# Editing a nanobody against Enterocin A Immunity

The target is Enterocin A Immunity from Peptostreptococcus russellii.

Target sequence: MKNKKEFEEEFLSKVYNLILNENTLSDERVILVEFKNNISIDGKNFNKEVGILSEKIRVLAIKKYNQKECLSKEVGKLYNYISEKGLFKRELGRGIASIGIWM

Starting nanobody, numbered sequentially: EVQLVESGGGLVQAGGSLRLFCAASGFTVSDYDMAWLRQAPGKRREWVALIDPDGNTKYADSVKDRFTISRDNAKNTVSLQMNSLKPEDTAIYFCARFSVEDPPLWGQGTQVTVSS

In silico complex, binder last:
């Protein structure tokens, strides 16, 4: 099991790779760069910022679904990764139905 | 006319060092996030190092403590000092810039080959 710091650095590495990936959509990249910039501000809570990132991706996925579009493959994978971790933490007070709506 | 030109690549023995340079024109490097990426044969591009407008640096785990990104605002360049090179560092290295509003731009890349 990775310690908290190692996990956070690994997560940030996934974000940097997506920001710099040619297949990432412009609206997706804006969300990712905002996350990167926000997490750099001292005093920011990593778990809270990941939650905000997840919510923004979810909102974007719904918007794209309504336009008969979808997220890029790799951002979708990031969202699934967050949802798997978030599902574990969300079991304290959440259902899982919202995880499947954009898939 | 925005351009990034990478240089400094070459052939080096394992354990050796190289310094890569990225010359920027058409924009000021300190206004952007600047990054180095690399693409090994048969692999996707992956980020290596990043320096933000405030000068904060981040590194991929695979290069941490071996590579150093730096910026020379007077020359409008970004560089990557690569020490203790390993064969797995063999790749084409690209310089990139991005911001919230500007999508990534890459140069043509410079080849680094590390022989065992």
């Amino acid at each position: 099991m990775k310690n908290k710091k190692e996990f956070e650095e690994e997560f940030l590495s996934k974000v940097y790779n997506l920001i710099l990936n040619e297949n990432t959509l412009s609206d997706e990249r804006v969300i990712l760069v905002e996350f990167k910039n926000n997490i750099s501000i001292d005093g920011k809570n990593f778990n809270k910022e990941v939650g905000i990132l997840s919510e923004k991706i979810r909102v974007l996925a719904i918007k794209k679904y309504n336009q008969k579009e979808c997220l890029s493959k790799e951002v979708g994978k990031l969202y699934n990764y967050i949802s798997e971790k978030g599902l574990f933490k969300r079991e304290l007070g959440r259902g899982i139905a919202s995880i499947g709506i954009w898939m | 006319e925005v351009q990034l030109v990478e240089s400094g690549g070459g052939l080096v023995q394992a354990g050796g060092s190289l310094r890569l340079f990225c010359a920027a024109s058409g924009f000021t490097v300190s206004d952007y996030d600047m990054a180095w990426l690399r693409q090994a044969p048969g692999k996707r591009r992956e980020w290596v190092a990043l320096i933000d407008p405030d000068g904060n640096t981040k590194y991929a785990d695979s290069v941490k403590d071996r590579f150093t990104i730096s910026r020379d605002n007077a020359k409008n360049t970004v560089s990557l000092q690569m020490n203790s090179l390993k064969p797995e560092d063999t790749a084409i290295y690209f310089c990139a810039r991005f911001s919230v509003e500007d999508p990534p731009l890459w140069g043509q890349g410079t080849q680094v080959t590390v022989s065992s």

All structures and outcomes here are computed predictions, and real binding may differ.

## Trial 1: L50F and T57L

Problem: How do two CDR2 edits, L50F and T57L, affect the starting design?

Solution: Predicted affinity decreases sharply. Binder Leu50 rests against target Tyr16, while binder Thr57 has no steady contact. The variant cannot be placed reliably, perhaps because phenylalanine crowds the tyrosine. The start remains the working design.

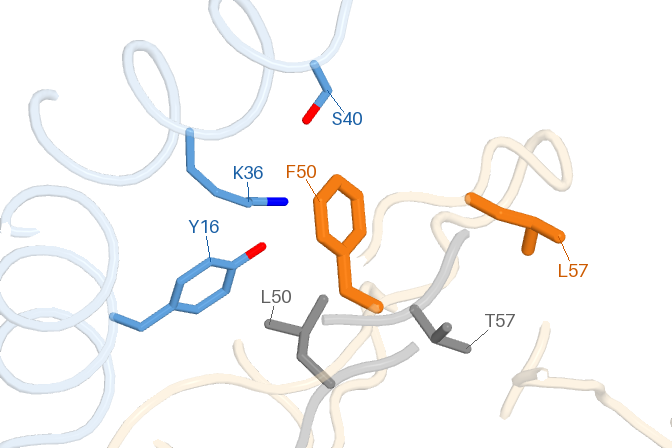
L50F and T57L near target Tyr16, Lys36 and Ser40, with old side chains gray, new ones orange and target residues blue. Each close-up shows one of several predicted models, with close polar atoms joined by dashes; the text follows the consensus of the predictions, so the two can differ.

## Trial 2: L50F and D52T

Problem: What if L50F is paired with D52T, also in CDR2?

Solution: The pair comes out far behind in the prediction and is dropped. Binder Asp52 has no lasting contact to lose, yet the binding position again becomes uncertain. Suspicion falls on the shared Phe50, though it is not tested alone.

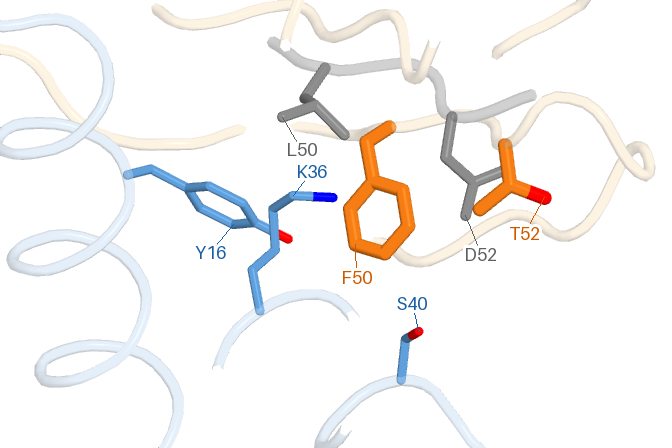
L50F and D52T near target Tyr16, Lys36 and Ser40.

## Trial 3: T57L and P104L

Problem: What follows from T57L together with P104L in CDR3?

Solution: Predicted affinity increases, and this becomes the working design. Binder Leu104 touches target Leu20 and Arg29, as proline did, while Leu57 still makes no steady contact. Binder Val100 gains target Glu34, and binder Trp106 loses target Leu20. A flexible, nonpolar leucine may fit this patch better than proline's ring, but neither edit is isolated.

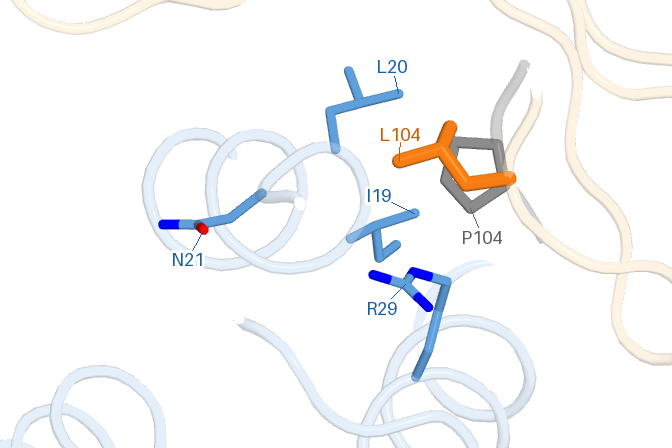
P104L near target Ile19, Leu20, Asn21 and Arg29.

## Trial 4: A35V and L104Y

Problem: How does the working design respond to A35V in CDR1 and L104Y?

Solution: It falls far behind in the prediction, so neither edit stays. Binder Ala35 and Leu104 both touch target Leu20. Enlarging both may overfill that space, although no dependable complex emerges to show it.

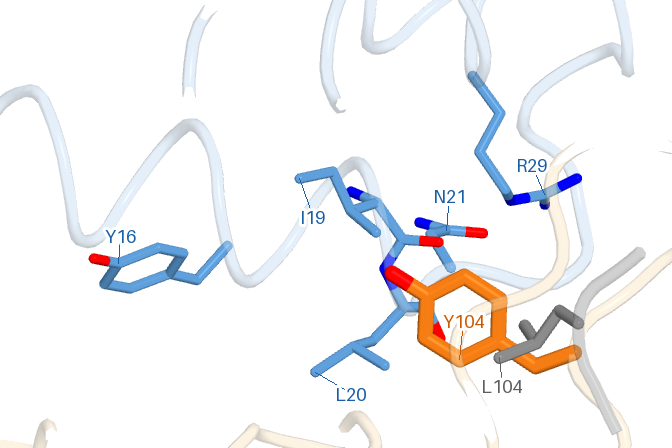
L104Y, overlaid on the earlier design's pose, near target Tyr16, Ile19, Leu20 and Arg29.

## Trial 5: K58W and V100R

Problem: What do K58W in CDR2 and V100R in CDR3 do?

Solution: Predicted affinity decreases greatly, and both are discarded. Binder Trp58 keeps lysine's contact with target Tyr16 and adds target Ser40. Binder Val100 sits against target Val33 and Glu34, whereas Arg100 only grazes target Val30 and Val33. Losing that close fit, or the positive charge at 58, could explain the result.

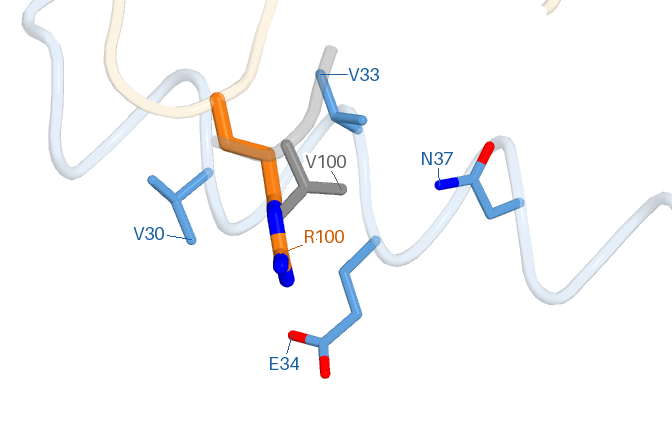
V100R near target Val30, Val33, Glu34 and Asn37.

## Trial 6: D33T and A35Y

Problem: How do D33T and A35Y, both in CDR1, fare?

Solution: They come out far behind in the prediction and are set aside. Threonine lacks the charge for binder Asp33's salt bridge to target Lys36, and tyrosine adds a large ring where binder Ala35 meets target Leu20. Either could explain why no clear binding arrangement appears.

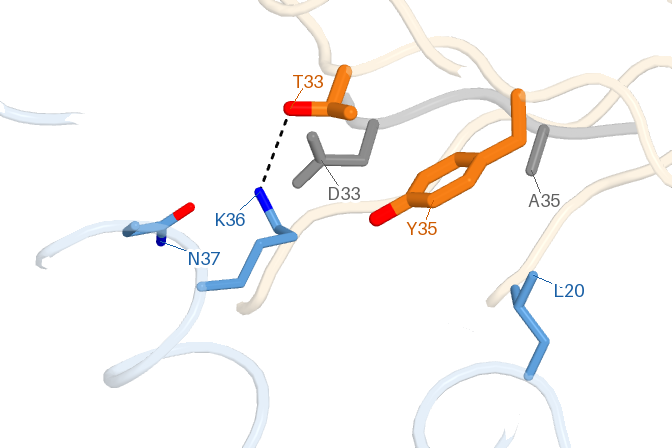
D33T and A35Y near target Leu20, Lys36 and Asn37.

## Trial 7: K58Y and F98L

Problem: What happens with K58Y and, in CDR3, F98L?

Solution: A large decrease in predicted affinity leaves the working design unchanged. Binder Phe98 lies against target Ile19, Leu20, Val33 and Lys36, a largely nonpolar surface that leucine may cover less fully. Binder Lys58, beside target Tyr16, changes too, and the variant has no trustworthy placement.

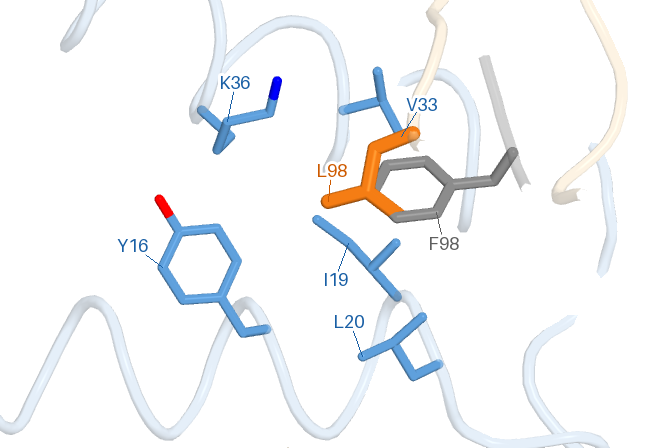
F98L near target Tyr16, Ile19, Leu20, Val33 and Lys36.

## Trial 8: K58L and F98L

Problem: And if F98L comes with K58L?

Solution: This pair also finishes far behind in the prediction and is dropped. Neither tyrosine nor leucine at binder position 58 gives a settled complex alongside Leu98. The missing Phe98 ring may be responsible, but both variants also lose Lys58's charge.

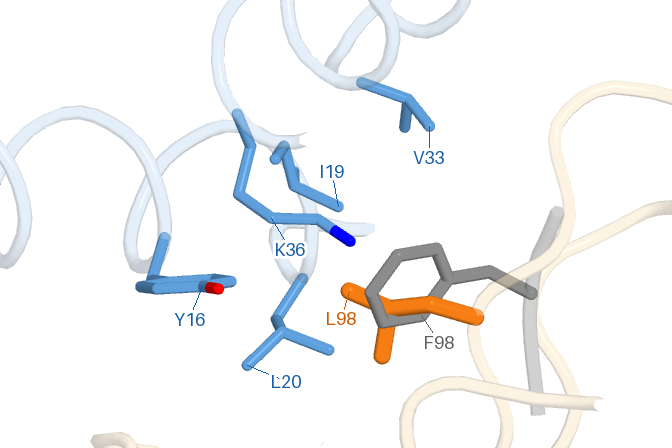
F98L beside target Tyr16, Ile19, Leu20, Val33 and Lys36.

## Trial 9: K58Y and F98W

Problem: What is the effect of K58Y with F98W?

Solution: Predicted affinity decreases steeply, so neither is kept. Tryptophan preserves aromatic character at binder position 98, yet the docking is uncertain. The site around target Ile19 and Val33 may need phenylalanine's particular shape, though Tyr58 clouds that inference.

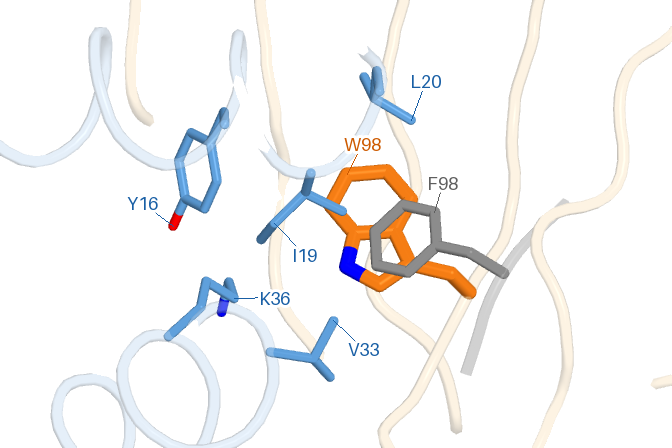
F98W near target Tyr16, Ile19, Leu20, Val33 and Lys36.

## Trial 10: F98W and S99K

Problem: How do the neighboring edits F98W and S99K compare with the working design?

Solution: They trail far behind in the prediction and are discarded. Binder Ser99 only brushes target Val33, so lysine has little contact to disrupt. The complex is unresolved even with Lys58 intact, adding to the suspicion against Trp98.

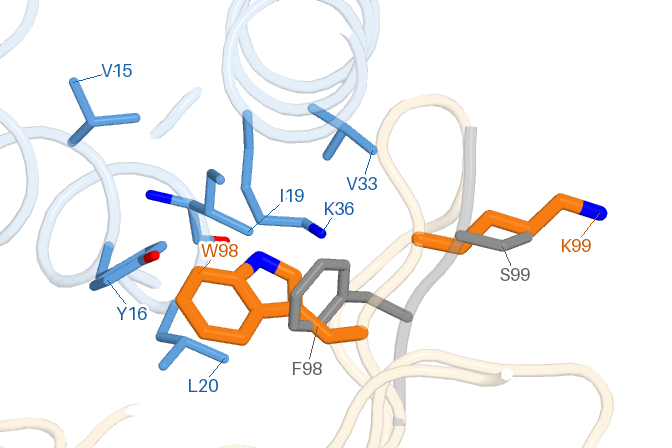
F98W and S99K, overlaid on the earlier design's pose, near target Ile19, Leu20, Val33 and Lys36.

## Trial 11: F98L and L104E

Problem: What results from F98L with L104E?

Solution: Predicted affinity decreases heavily, and the working design stands. Binder Glu104 could in principle pair with target Arg29, but no reliable structure supports this. Both edits plausibly remove nonpolar cover from target Leu20.

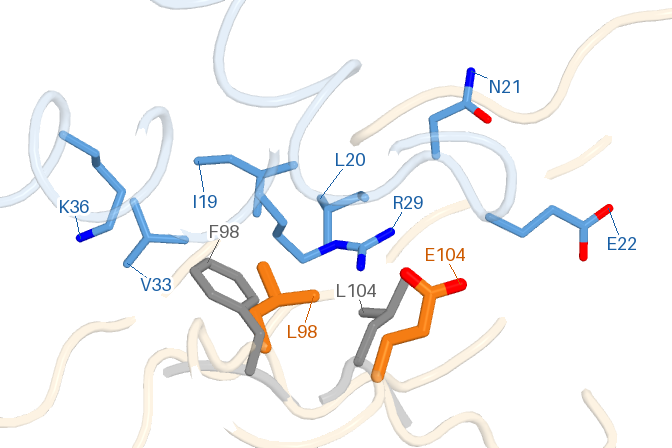
F98L and L104E, overlaid on the earlier design's pose, near target Leu20, Arg29, Val33 and Lys36.

## Trial 12: L50F and L104M

Problem: Where does L50F with L104M land?

Solution: It lands far behind in the prediction and is not retained. Methionine is a mild substitute for binder Leu104 beside target Leu20 and Arg29. However, every Phe50 variant so far lacks a definite binding position, so methionine's own effect is unclear.

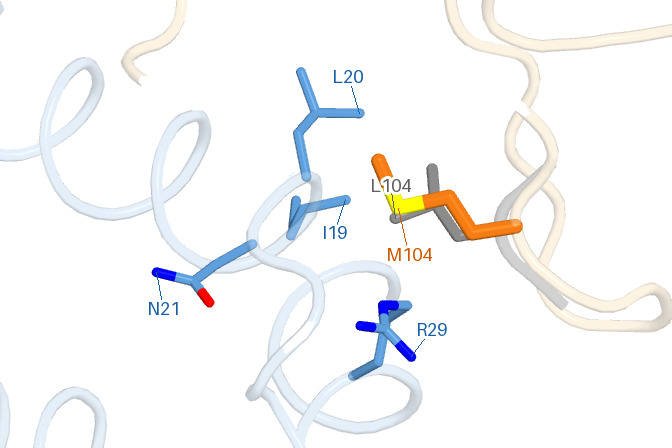
L104M near target Ile19, Leu20, Asn21 and Arg29.

## Trial 13: F98W and L104I

Problem: What does F98W do alongside L104I?

Solution: Predicted affinity again decreases sharply, and both edits go. Isoleucine branches closer to the backbone than binder Leu104, which might alter the fit against target Leu20. Trp98 could equally account for the uncertain placement.

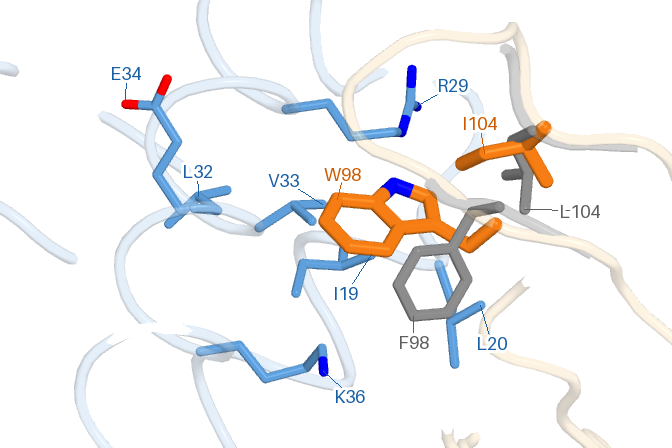
F98W and L104I, overlaid on the earlier design's pose, near target Ile19, Leu20, Arg29, Val33 and Lys36.

## Trial 14: A35G and S99R

Problem: How do A35G and S99R change the picture?

Solution: The prediction puts them far behind, and neither is adopted. Glycine removes the methyl group with which binder Ala35 touches target Leu20, while arginine adds bulk and charge near target Val33. No firm pose is available to separate these effects.

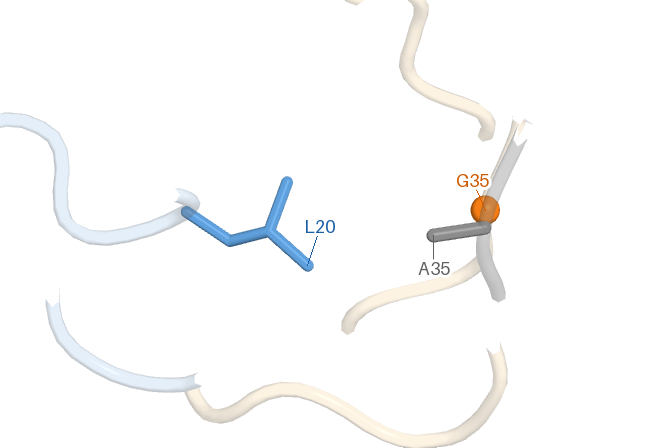
A35G near target Leu20.

## Trial 15: S99A and L104V

Problem: What comes of S99A with L104V?

Solution: Predicted affinity decreases greatly, so the working design stays. Valine may be too short to reach target Leu20 and Arg29 as binder Leu104 does, or binder Ser99 may help shape CDR3. With the complex poorly defined, contacts cannot settle the question.

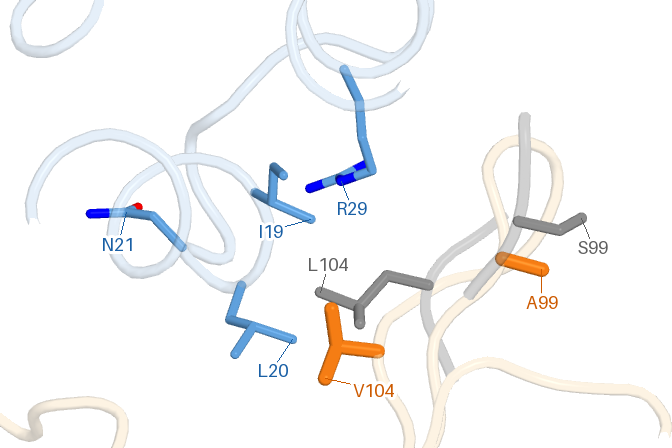
S99A and L104V, shown with target Ile19, Leu20, Asn21 and Arg29.

## Trial 16: K58R and V100T

Problem: What is the outcome of K58R with V100T?

Solution: The pair comes out ahead in the prediction and becomes the working design. Binder Arg58 still touches target Tyr16, and binder Thr100 keeps target Val33 and Glu34. Arginine's flat, charged end may suit the tyrosine ring, while threonine keeps valine's shape and adds a hydroxyl near the glutamate. The unchanged contacts do not reveal which edit helps.

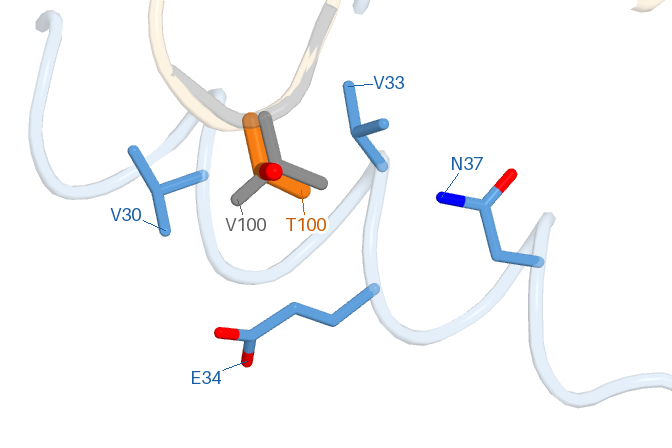
V100T near target Val30, Val33, Glu34 and Asn37.

## The resulting design

The best design carries T57L, K58R, V100T and P104L. It comes out far ahead of the start in the prediction, with moderate confidence in its interface.

Final sequence: EVQLVESGGGLVQAGGSLRLFCAASGFTVSDYDMAWLRQAPGKRREWVALIDPDGNLRYADSVKDRFTISRDNAKNTVSLQMNSLKPEDTAIYFCARFSTEDPLLWGQGTQVTVSS

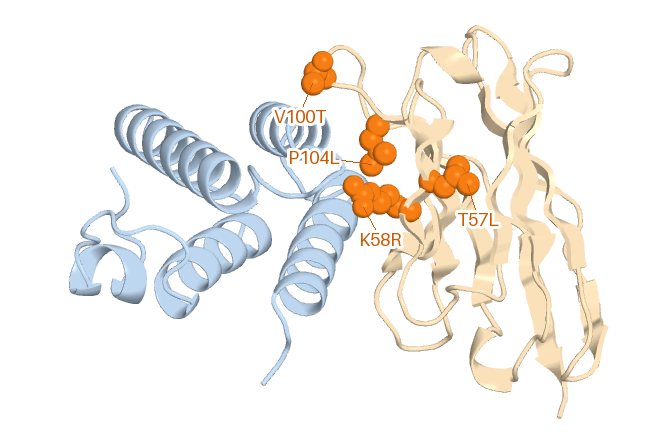
The whole final complex, with the target pale blue, the binder pale orange and side chains that differ from the start as orange spheres.

## What this target wants

The predictions favor close nonpolar cover of target Leu20, supplied by binder Ala35, Leu37, Phe98 and Leu104. Phe98 also spans target Ile19, Val33 and Lys36. Target Tyr16 is met by binder Trp47, Leu50 and a long, positive side chain at 58, with Trp47 also hydrogen bonding to target Ser13 and Asn17. A compact side chain at binder position 100 suits target Val33 and Glu34. Salt bridges join binder Asp33 to target Lys36 and binder Arg45 to target Glu22, which binder Trp106 also touches.

On the binder, the predictions argue against phenylalanine at 50, leucine or tryptophan at 98, uncharged replacements at 58, arginine at 100, and changes to Asp33, Ala35, Ser99 or Leu104. Because every edit comes paired with another, these preferences remain inferences.